# Side-chain replacements in a minibinder against a phage tail protein

The target is a phage tail protein from Sphingomonadaceae, possibly a single domain of it.

Target sequence: MTDATTIDLRTVTLDTPVMRGEQTIASLQVRKPHGGELRGLSLSALLNLEYVALETLLTRVTIPPLIKQEVASLDPSDLIQLGSEIMDFLLPKAAKEALSPNG

Starting binder sequence: DIDEAYRLFFRLLRIVGRAFREPLSAEELREALRRIRRLERRLDRIEADNPRDRKLVRVMKRLFRWQKWIVREMIREAAEEEGGGGGEEEENQ

All structures and effects described here are computed predictions, and no binding has been measured.

(1) The first variant changes the starting binder by p.Gln67Ser. Gln67, in the binder's third helix, hydrogen-bonds to the backbone of target Leu47. Following this replacement, predicted binding is greatly reduced. No reliable placement on the target emerges, possibly because serine is too short to reach that backbone. The starting design remains the template, the best design so far against which each variant is compared.

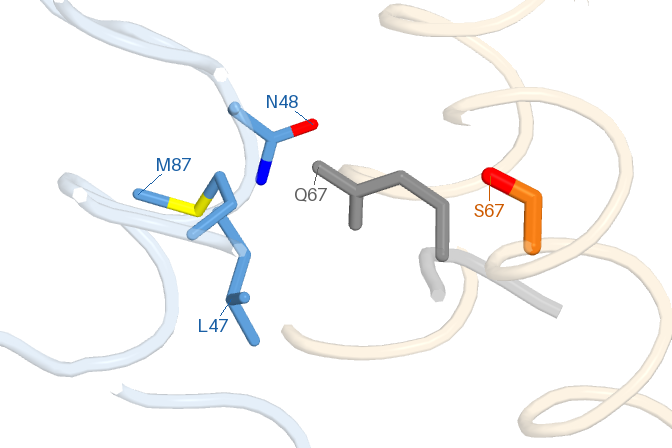
Binder p.Gln67Ser beside target Leu47, Asn48 and Met87, with the old side chain in gray, the new one in orange and target residues in blue. Here and below, any dashes link polar atoms that lie close in one sampled model; only those that persist from model to model count as bonds in the text.

(2) In p.Trp69Ile, the affected third-helix residue lies against target Leu91, Pro92 and Ala95. The outcome is a strong destabilization of the modelled complex. Ile69 makes no consistent contact, suggesting that in this sequence context the smaller side chain cannot make up for the broad tryptophan ring.

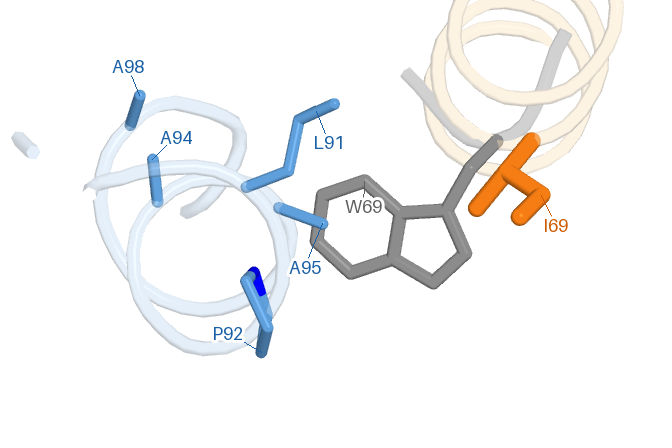
Binder p.Trp69Ile near target Leu91, Pro92 and Ala95.

(3) The replacement p.Lys55Arg concerns a third-helix lysine that forms a salt bridge with target Asp15 and a hydrogen bond with target Gln81. Its predicted effect on binding is unfavorable. Arg55 keeps the positive charge and both interactions, so the contacts do not explain the decline.

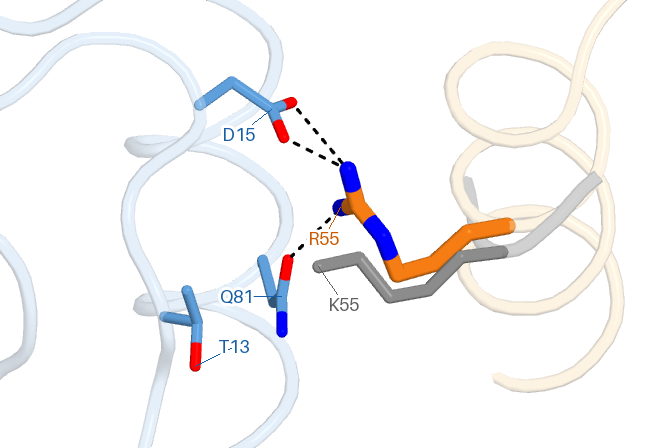
Binder p.Lys55Arg with target Thr13, Asp15 and Gln81.

(4) This variant combines p.Lys55Arg + p.Leu63Ile + p.Trp69Ile. Alongside the Lys55 and Trp69 contacts described above, it alters Leu63, which sits against target Leu49, Ser84 and Met87. With these replacements, predicted binding comes out stronger than for the template. Ile63 keeps the same partners, Ile69 rests on target Ala95 and Leu99, and Arg55 only grazes target Thr13 and Gln81. Binder Gln67 gains a hydrogen bond to target Asn48. Two of the replacements are unfavorable alone, so the branched Ile63 may seat the helix in a way that accommodates them. All three are carried forward in the new template.

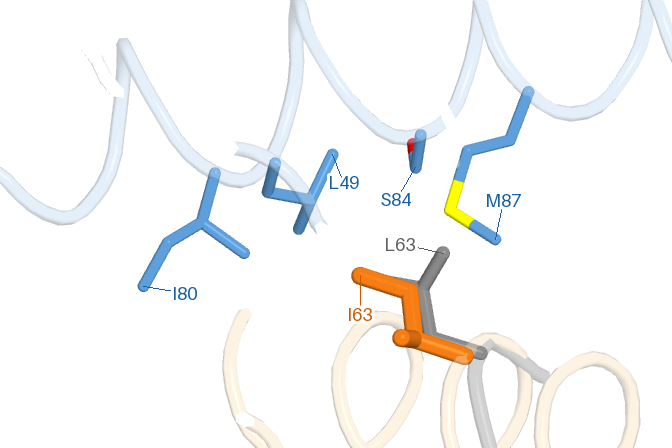
Binder p.Leu63Ile among target Leu49, Ile80, Ser84 and Met87.

(5) The replacement p.Gln67Arg acts on a glutamine now hydrogen-bonded to both the backbone of target Leu47 and target Asn48. Following the change, computed binding falls sharply. The binder has no dependable docked position. A long, charged side chain appears to be a poor substitute for the neutral amide in this setting.

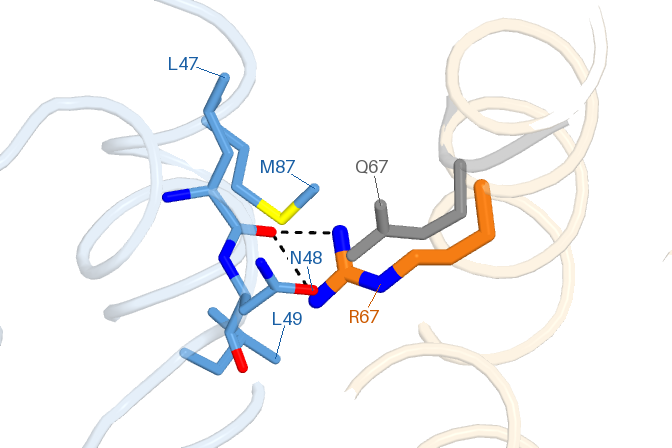
Binder p.Gln67Arg beside target Leu47, Asn48, Leu49 and Met87.

(6) The next variant is p.Phe9Ala + p.Arg55Met + p.Arg65Trp. Phe9, in the binder's first helix, covers target Leu49 and Ile80; Arg55 brushes target Thr13 and Gln81; and Arg65 leans on target Leu99. The predicted outcome is a severely destabilized complex, with no well-defined binding arrangement. Removing the Phe9 ring from a hydrophobic patch is a plausible cause, but the three effects cannot be separated.

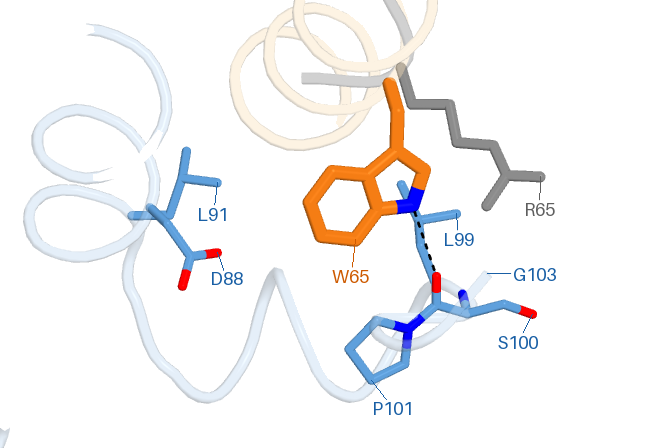
Binder p.Arg65Trp near target Asp88, Leu91 and Leu99.

(7) The replacement p.Ile63Leu restores the original residue where isoleucine contacts target Leu49, Ser84 and Met87. The computed effect on binding is highly unfavorable. Leu63 touches the same residues, but binder Gln67 loses its hydrogen bond to target Asn48. This reversal shows that the gain in variant 4 depends on Ile63. Since the two residues are isomers, the likely explanation is shape, with branching next to the backbone suiting this template better.

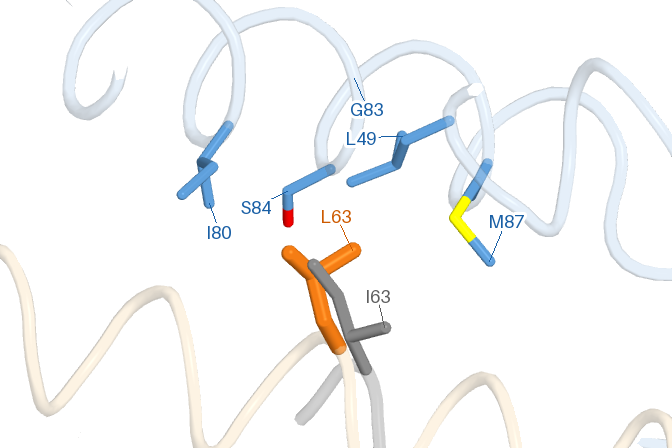
Binder p.Ile63Leu among target Leu49, Ile80, Ser84 and Met87.

(8) The variant p.Leu13Asn + p.Gly17Ser + p.Arg21His alters the first helix. Leu13 lies against target Asn48 and hydrogen-bonds to it through its own backbone, Gly17 is in marginal contact with that residue, and Arg21 has no regular partner. With these changes, predicted binding is much weaker than for the template. The Ser17 backbone bonds to target Asn48 and His21 to target Glu50, but Asn13 hardly reaches Asn48, and binder Gln67 loses its bond to it. The new hydrogen bonds apparently fail to compensate, although no single replacement can be blamed.

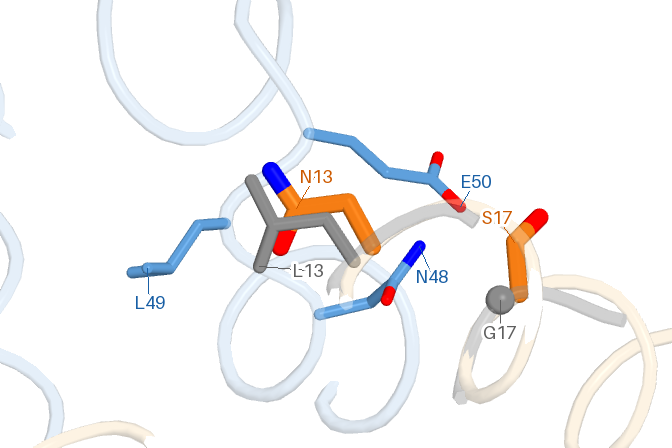
Binder p.Leu13Asn + p.Gly17Ser beside target Asn48, Leu49 and Glu50.

(9) In p.Phe9Leu, the ring spanning target Leu49 and Ile80 is exchanged for an aliphatic side chain. Following this replacement, expected binding is reduced. Leu9 reaches only Ile80, and the bond from binder Gln67 to target Asn48 disappears. Hydrophobicity alone seems insufficient, as leucine covers less of the patch than phenylalanine does.

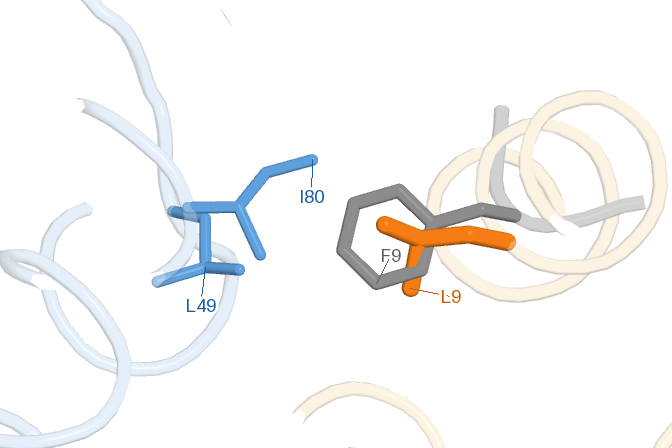
Binder p.Phe9Leu with target Leu49 and Ile80.

(10) This variant carries p.Val16Asn + p.Ile63Leu + p.Arg65Leu. Val16 rests on target Asn48, Ile63 on target Leu49, Ser84 and Met87, and Arg65 on target Leu99. The outcome in the model is a marked destabilization. Leu65 retains its partner, but Asn16 scarcely meets Asn48 and Leu63 loses Leu49. Binder Arg62 gains a salt bridge and Trp66 a hydrogen bond to target Asp88, while Trp66 no longer packs against target Ser84 or Asp88, nor binder Val59 against target Ile80. The reversal at position 63, damaging alone, could account for much of the loss.

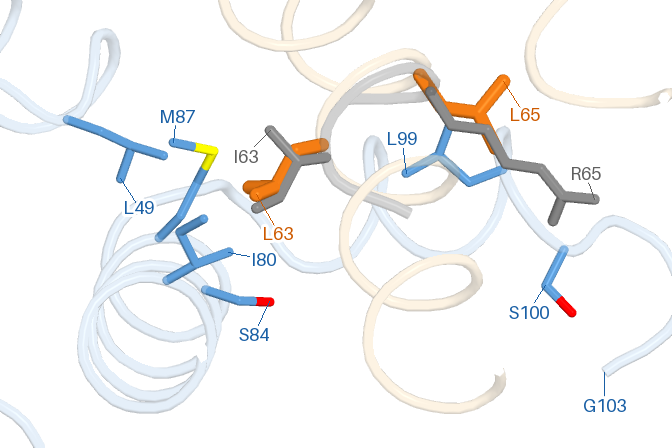
Binder p.Ile63Leu + p.Arg65Leu with target Leu49, Ser84, Met87 and Leu99.

(11) In p.Phe9Met + p.Arg62Lys + p.Gln67Asn, the outgoing residues are Phe9 on target Leu49 and Ile80, Arg62 at the fringe of target Ser84 and Glu85, and Gln67 bonded to target Leu47 and Asn48. The predicted effect on binding is strongly unfavorable. Met9 contacts only Ile80, Asn67 just skims Leu47, and Lys62 forms a salt bridge with target Asp88. Binder Leu13 gains target Leu49 but loses its backbone bond to Asn48, and binder Leu56 parts from Ile80. Losses at positions 9 and 67 probably outweigh the added charge pair.

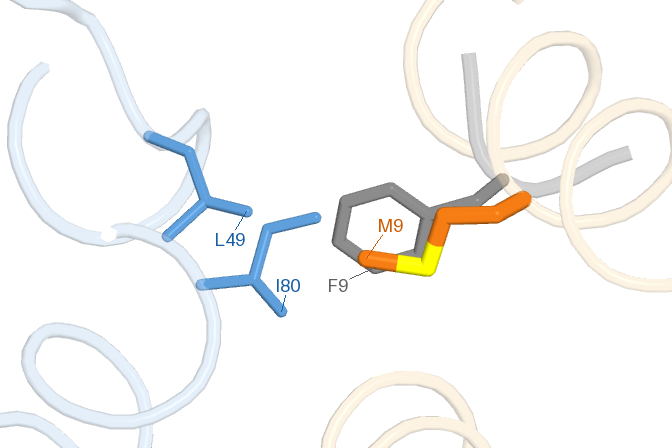
Binder p.Phe9Met with target Leu49 and Ile80.

(12) The variant p.Phe9Arg + p.Arg52Gln + p.Gln67Ala changes the same phenylalanine and glutamine, together with Arg52, which lies against target Asp15. With this combination, computed binding comes out far weaker than for the template. No trustworthy pose is obtained. Each change could contribute: Arg9 brings charge to a nonpolar patch, Gln52 removes a positive charge beside an aspartate, and the Ala67 side chain cannot hydrogen-bond.

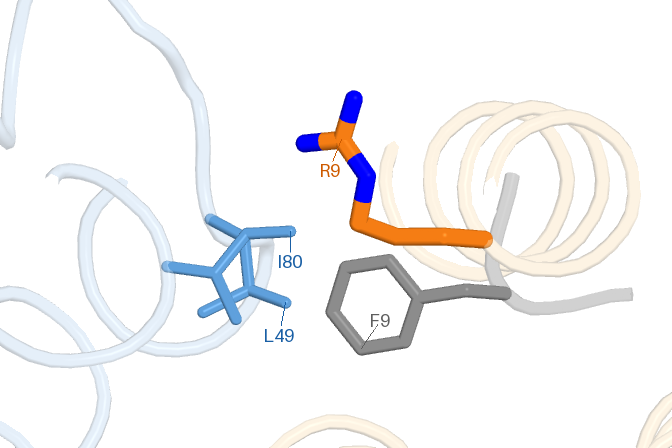
Binder p.Phe9Arg near target Leu49 and Ile80.

(13) The replacement p.Leu13Gln affects the leucine that contacts target Asn48 and bonds to it through the binder backbone. Following this change, predicted binding is enhanced. Gln13 keeps the backbone bond and adds hydrogen bonds to the backbone of target Asn48 and Leu49, where a helix gives way to a loop. Its amide probably satisfies exposed backbone groups that leucine cannot, and that the shorter asparagine of variant 8 may not reach. This variant becomes the template.

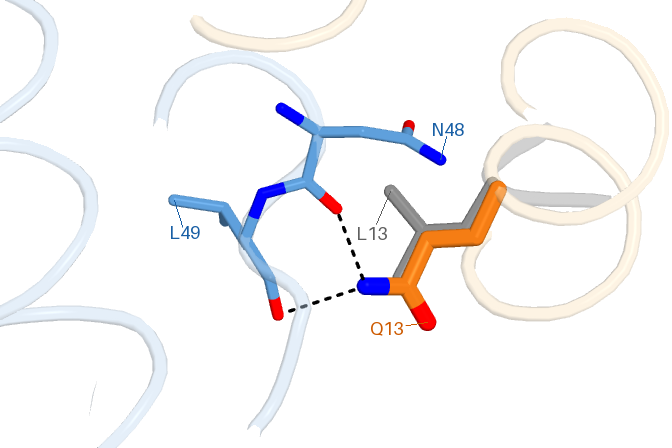
Binder p.Leu13Gln beside target Asn48 and Leu49.

(14) In p.Ile63Thr, the side chain facing target Leu49, Ser84 and Met87 becomes smaller and more polar. The outcome is a substantially less stable predicted complex. Thr63 retains only Met87. Elsewhere, binder Gln13 settles against target Asn48, and binder Arg62 pairs with target Asp88 but approaches the like charge of target Arg10. Threonine shares isoleucine's branching, so the site appears to need nonpolar bulk as well.

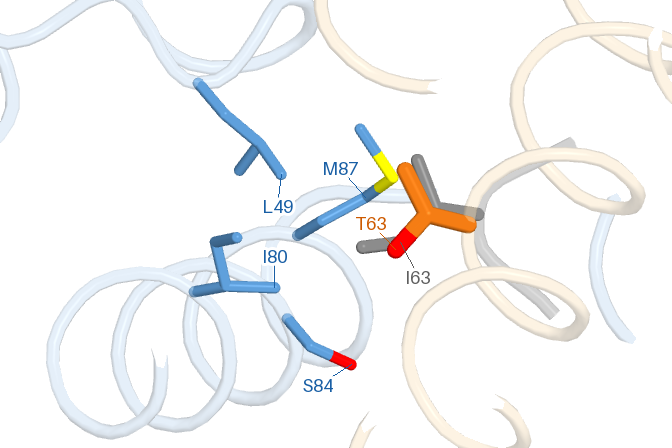
Binder p.Ile63Thr among target Leu49, Ile80, Ser84 and Met87.

(15) The next variant is p.Asp49Arg + p.Trp66Asn + p.Gln67Arg. Binder Asp49, in a loop, has no lasting target contact. Trp66 spreads across target Ser84, Met87, Asp88, Leu91 and Leu99, while Gln67 in this template bonds to the backbone of target Leu47. The modelled effect on binding is very unfavorable. Arg49 finds no partner, and Asn66 keeps only Met87 and Leu91. Arg67 preserves the Leu47 bond and presses on target Asn48, while binder Gln13 loses its own backbone's bond to Asn48 and its bond to target Leu49. Binder Val16 also leaves Asn48. Reduced packing and crowding around Asn48 are both possible causes.

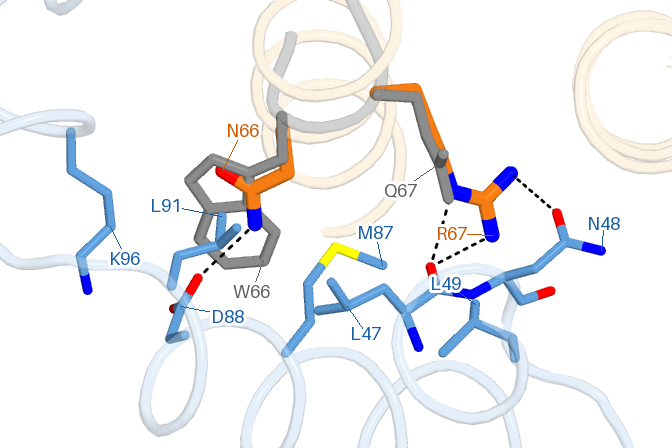
Binder p.Trp66Asn + p.Gln67Arg with target Leu47, Asn48, Met87, Asp88 and Leu91.

(16) The replacement p.Tyr6Met concerns a first-helix tyrosine that lies on target Pro76 and Ile80 and hydrogen-bonds to the backbone of target Ser77. With methionine here, expected binding is considerably weaker than for the template. Met6 touches only Ile80. The probable reason is that it offers neither a flat ring for the proline nor a hydroxyl for the backbone.

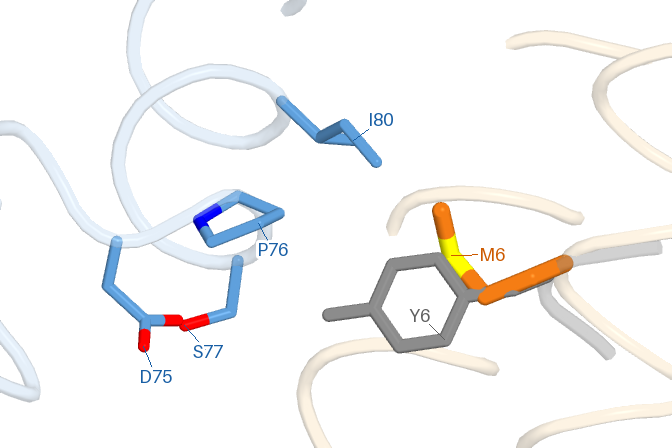
Binder p.Tyr6Met near target Asp75, Pro76, Ser77 and Ile80.

(17) In p.Glu73Ala, the third-helix glutamate being replaced makes no persistent contact with the target. Following the change, predicted binding is essentially unaltered. Ala73 also stays clear of the target, consistent with a position outside the interface. The template keeps Glu73.

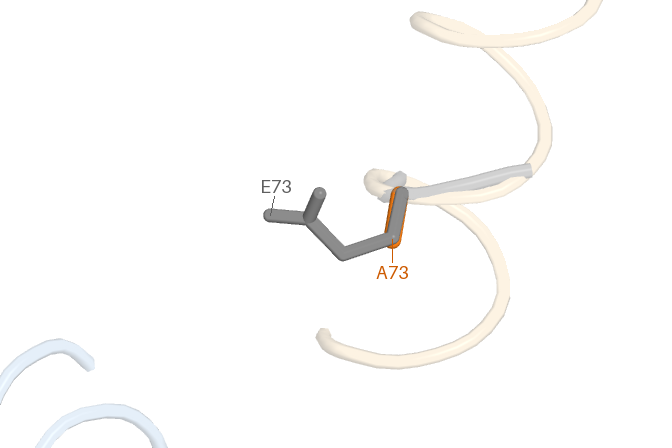
Binder p.Glu73Ala, with no target residue near enough to be drawn.

(18) This variant combines p.Arg62Lys + p.Trp66Asn + p.Gly87Ser. Arg62 now hydrogen-bonds to target Ser84, Trp66 covers the surface from target Ser84 to Leu99, and binder Gly87 lies in a loop without a regular partner. The outcome is a destabilization of the computed complex. Lys62 forms a salt bridge with target Asp88, Asn66 contacts only target Met87 and Leu91, and Ser87 remains unengaged. Loss of the tryptophan is a likely, though not isolated, cause. The milder decline than in variant 15 suggests that the other replacements there add to the damage.

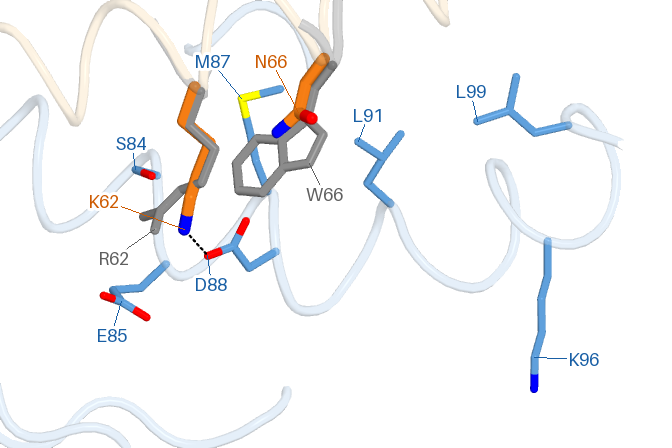
Binder p.Arg62Lys + p.Trp66Asn with target Ser84, Met87, Asp88, Leu91 and Leu99.

(19) In p.Val16Lys + p.Arg52His + p.Ile70Val, Val16 contacts target Asn48, Arg52 lies against target Asp15 and forms a salt bridge with it, and Ile70 rests on target Leu47 and Leu91. The predicted effect on binding is severely unfavorable. The binder's placement becomes uncertain, leaving no contacts to interpret. A bulky charge beside Asn48, a largely neutral histidine beside Asp15 and a shortened hydrophobic side chain could each play a part.

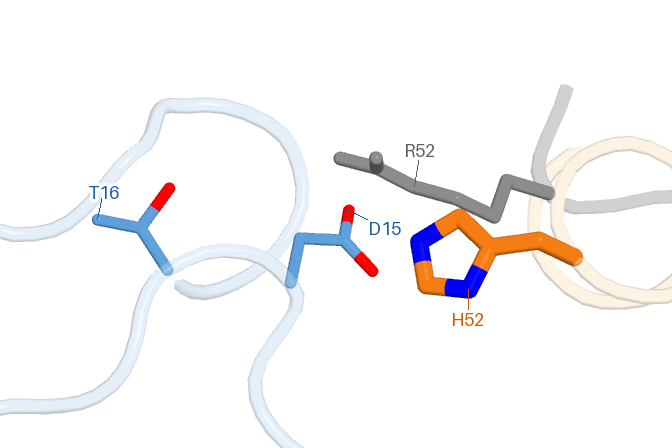
Binder p.Arg52His near target Asp15 and Thr16.

The best design overall is variant 13, which differs from the start by p.Leu13Gln + p.Lys55Arg + p.Leu63Ile + p.Trp69Ile. It is predicted to bind better than the starting design, and its interface is modelled with confidence.

Final binder sequence: DIDEAYRLFFRLQRIVGRAFREPLSAEELREALRRIRRLERRLDRIEADNPRDRRLVRVMKRIFRWQKIIVREMIREAAEEEGGGGGEEEENQ

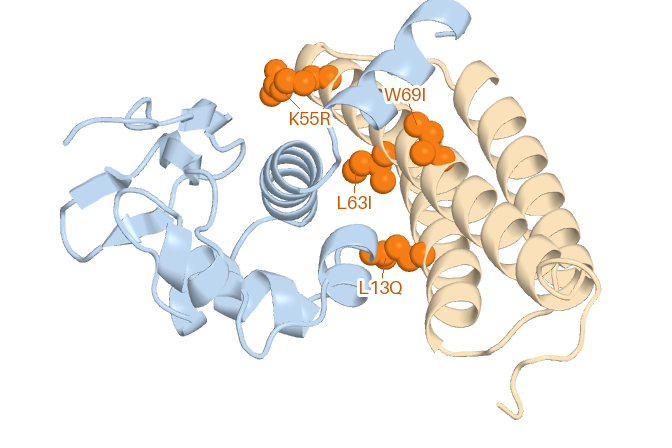
The whole final complex, with the target in pale blue, the binder in pale orange and side chains that differ from the start as orange spheres.

The predictions favor closely fitted nonpolar side chains from the binder's first and third helices. Single replacements support a tyrosine at position 6 for target Pro76, Ser77 and Ile80, a phenylalanine at 9 spanning target Leu49 and Ile80, and an isoleucine at 63 against target Leu49, Ser84 and Met87. A large aromatic at 66 and nonpolar residues at 16 and 70 also appear useful, though they are changed only in combinations. Binder Phe20, Leu56 and Val59 add packing but are untested.

Along target Leu47 to Leu49, the predictions favor neutral amides long enough to reach the backbone, as supplied by binder Gln13 and Gln67. Binder Arg52 and Arg55 pair with target Asp15 in the final model, although Arg55 and Ile69 are favored only together with Ile63.

The changes to avoid, on these predictions, are removing the rings at binder positions 6, 9 or 66, placing leucine or threonine at 63, and shortening or charging the side chain at 67. A salt bridge from binder position 62 to target Asp88 does not rescue any variant that gives up packing elsewhere.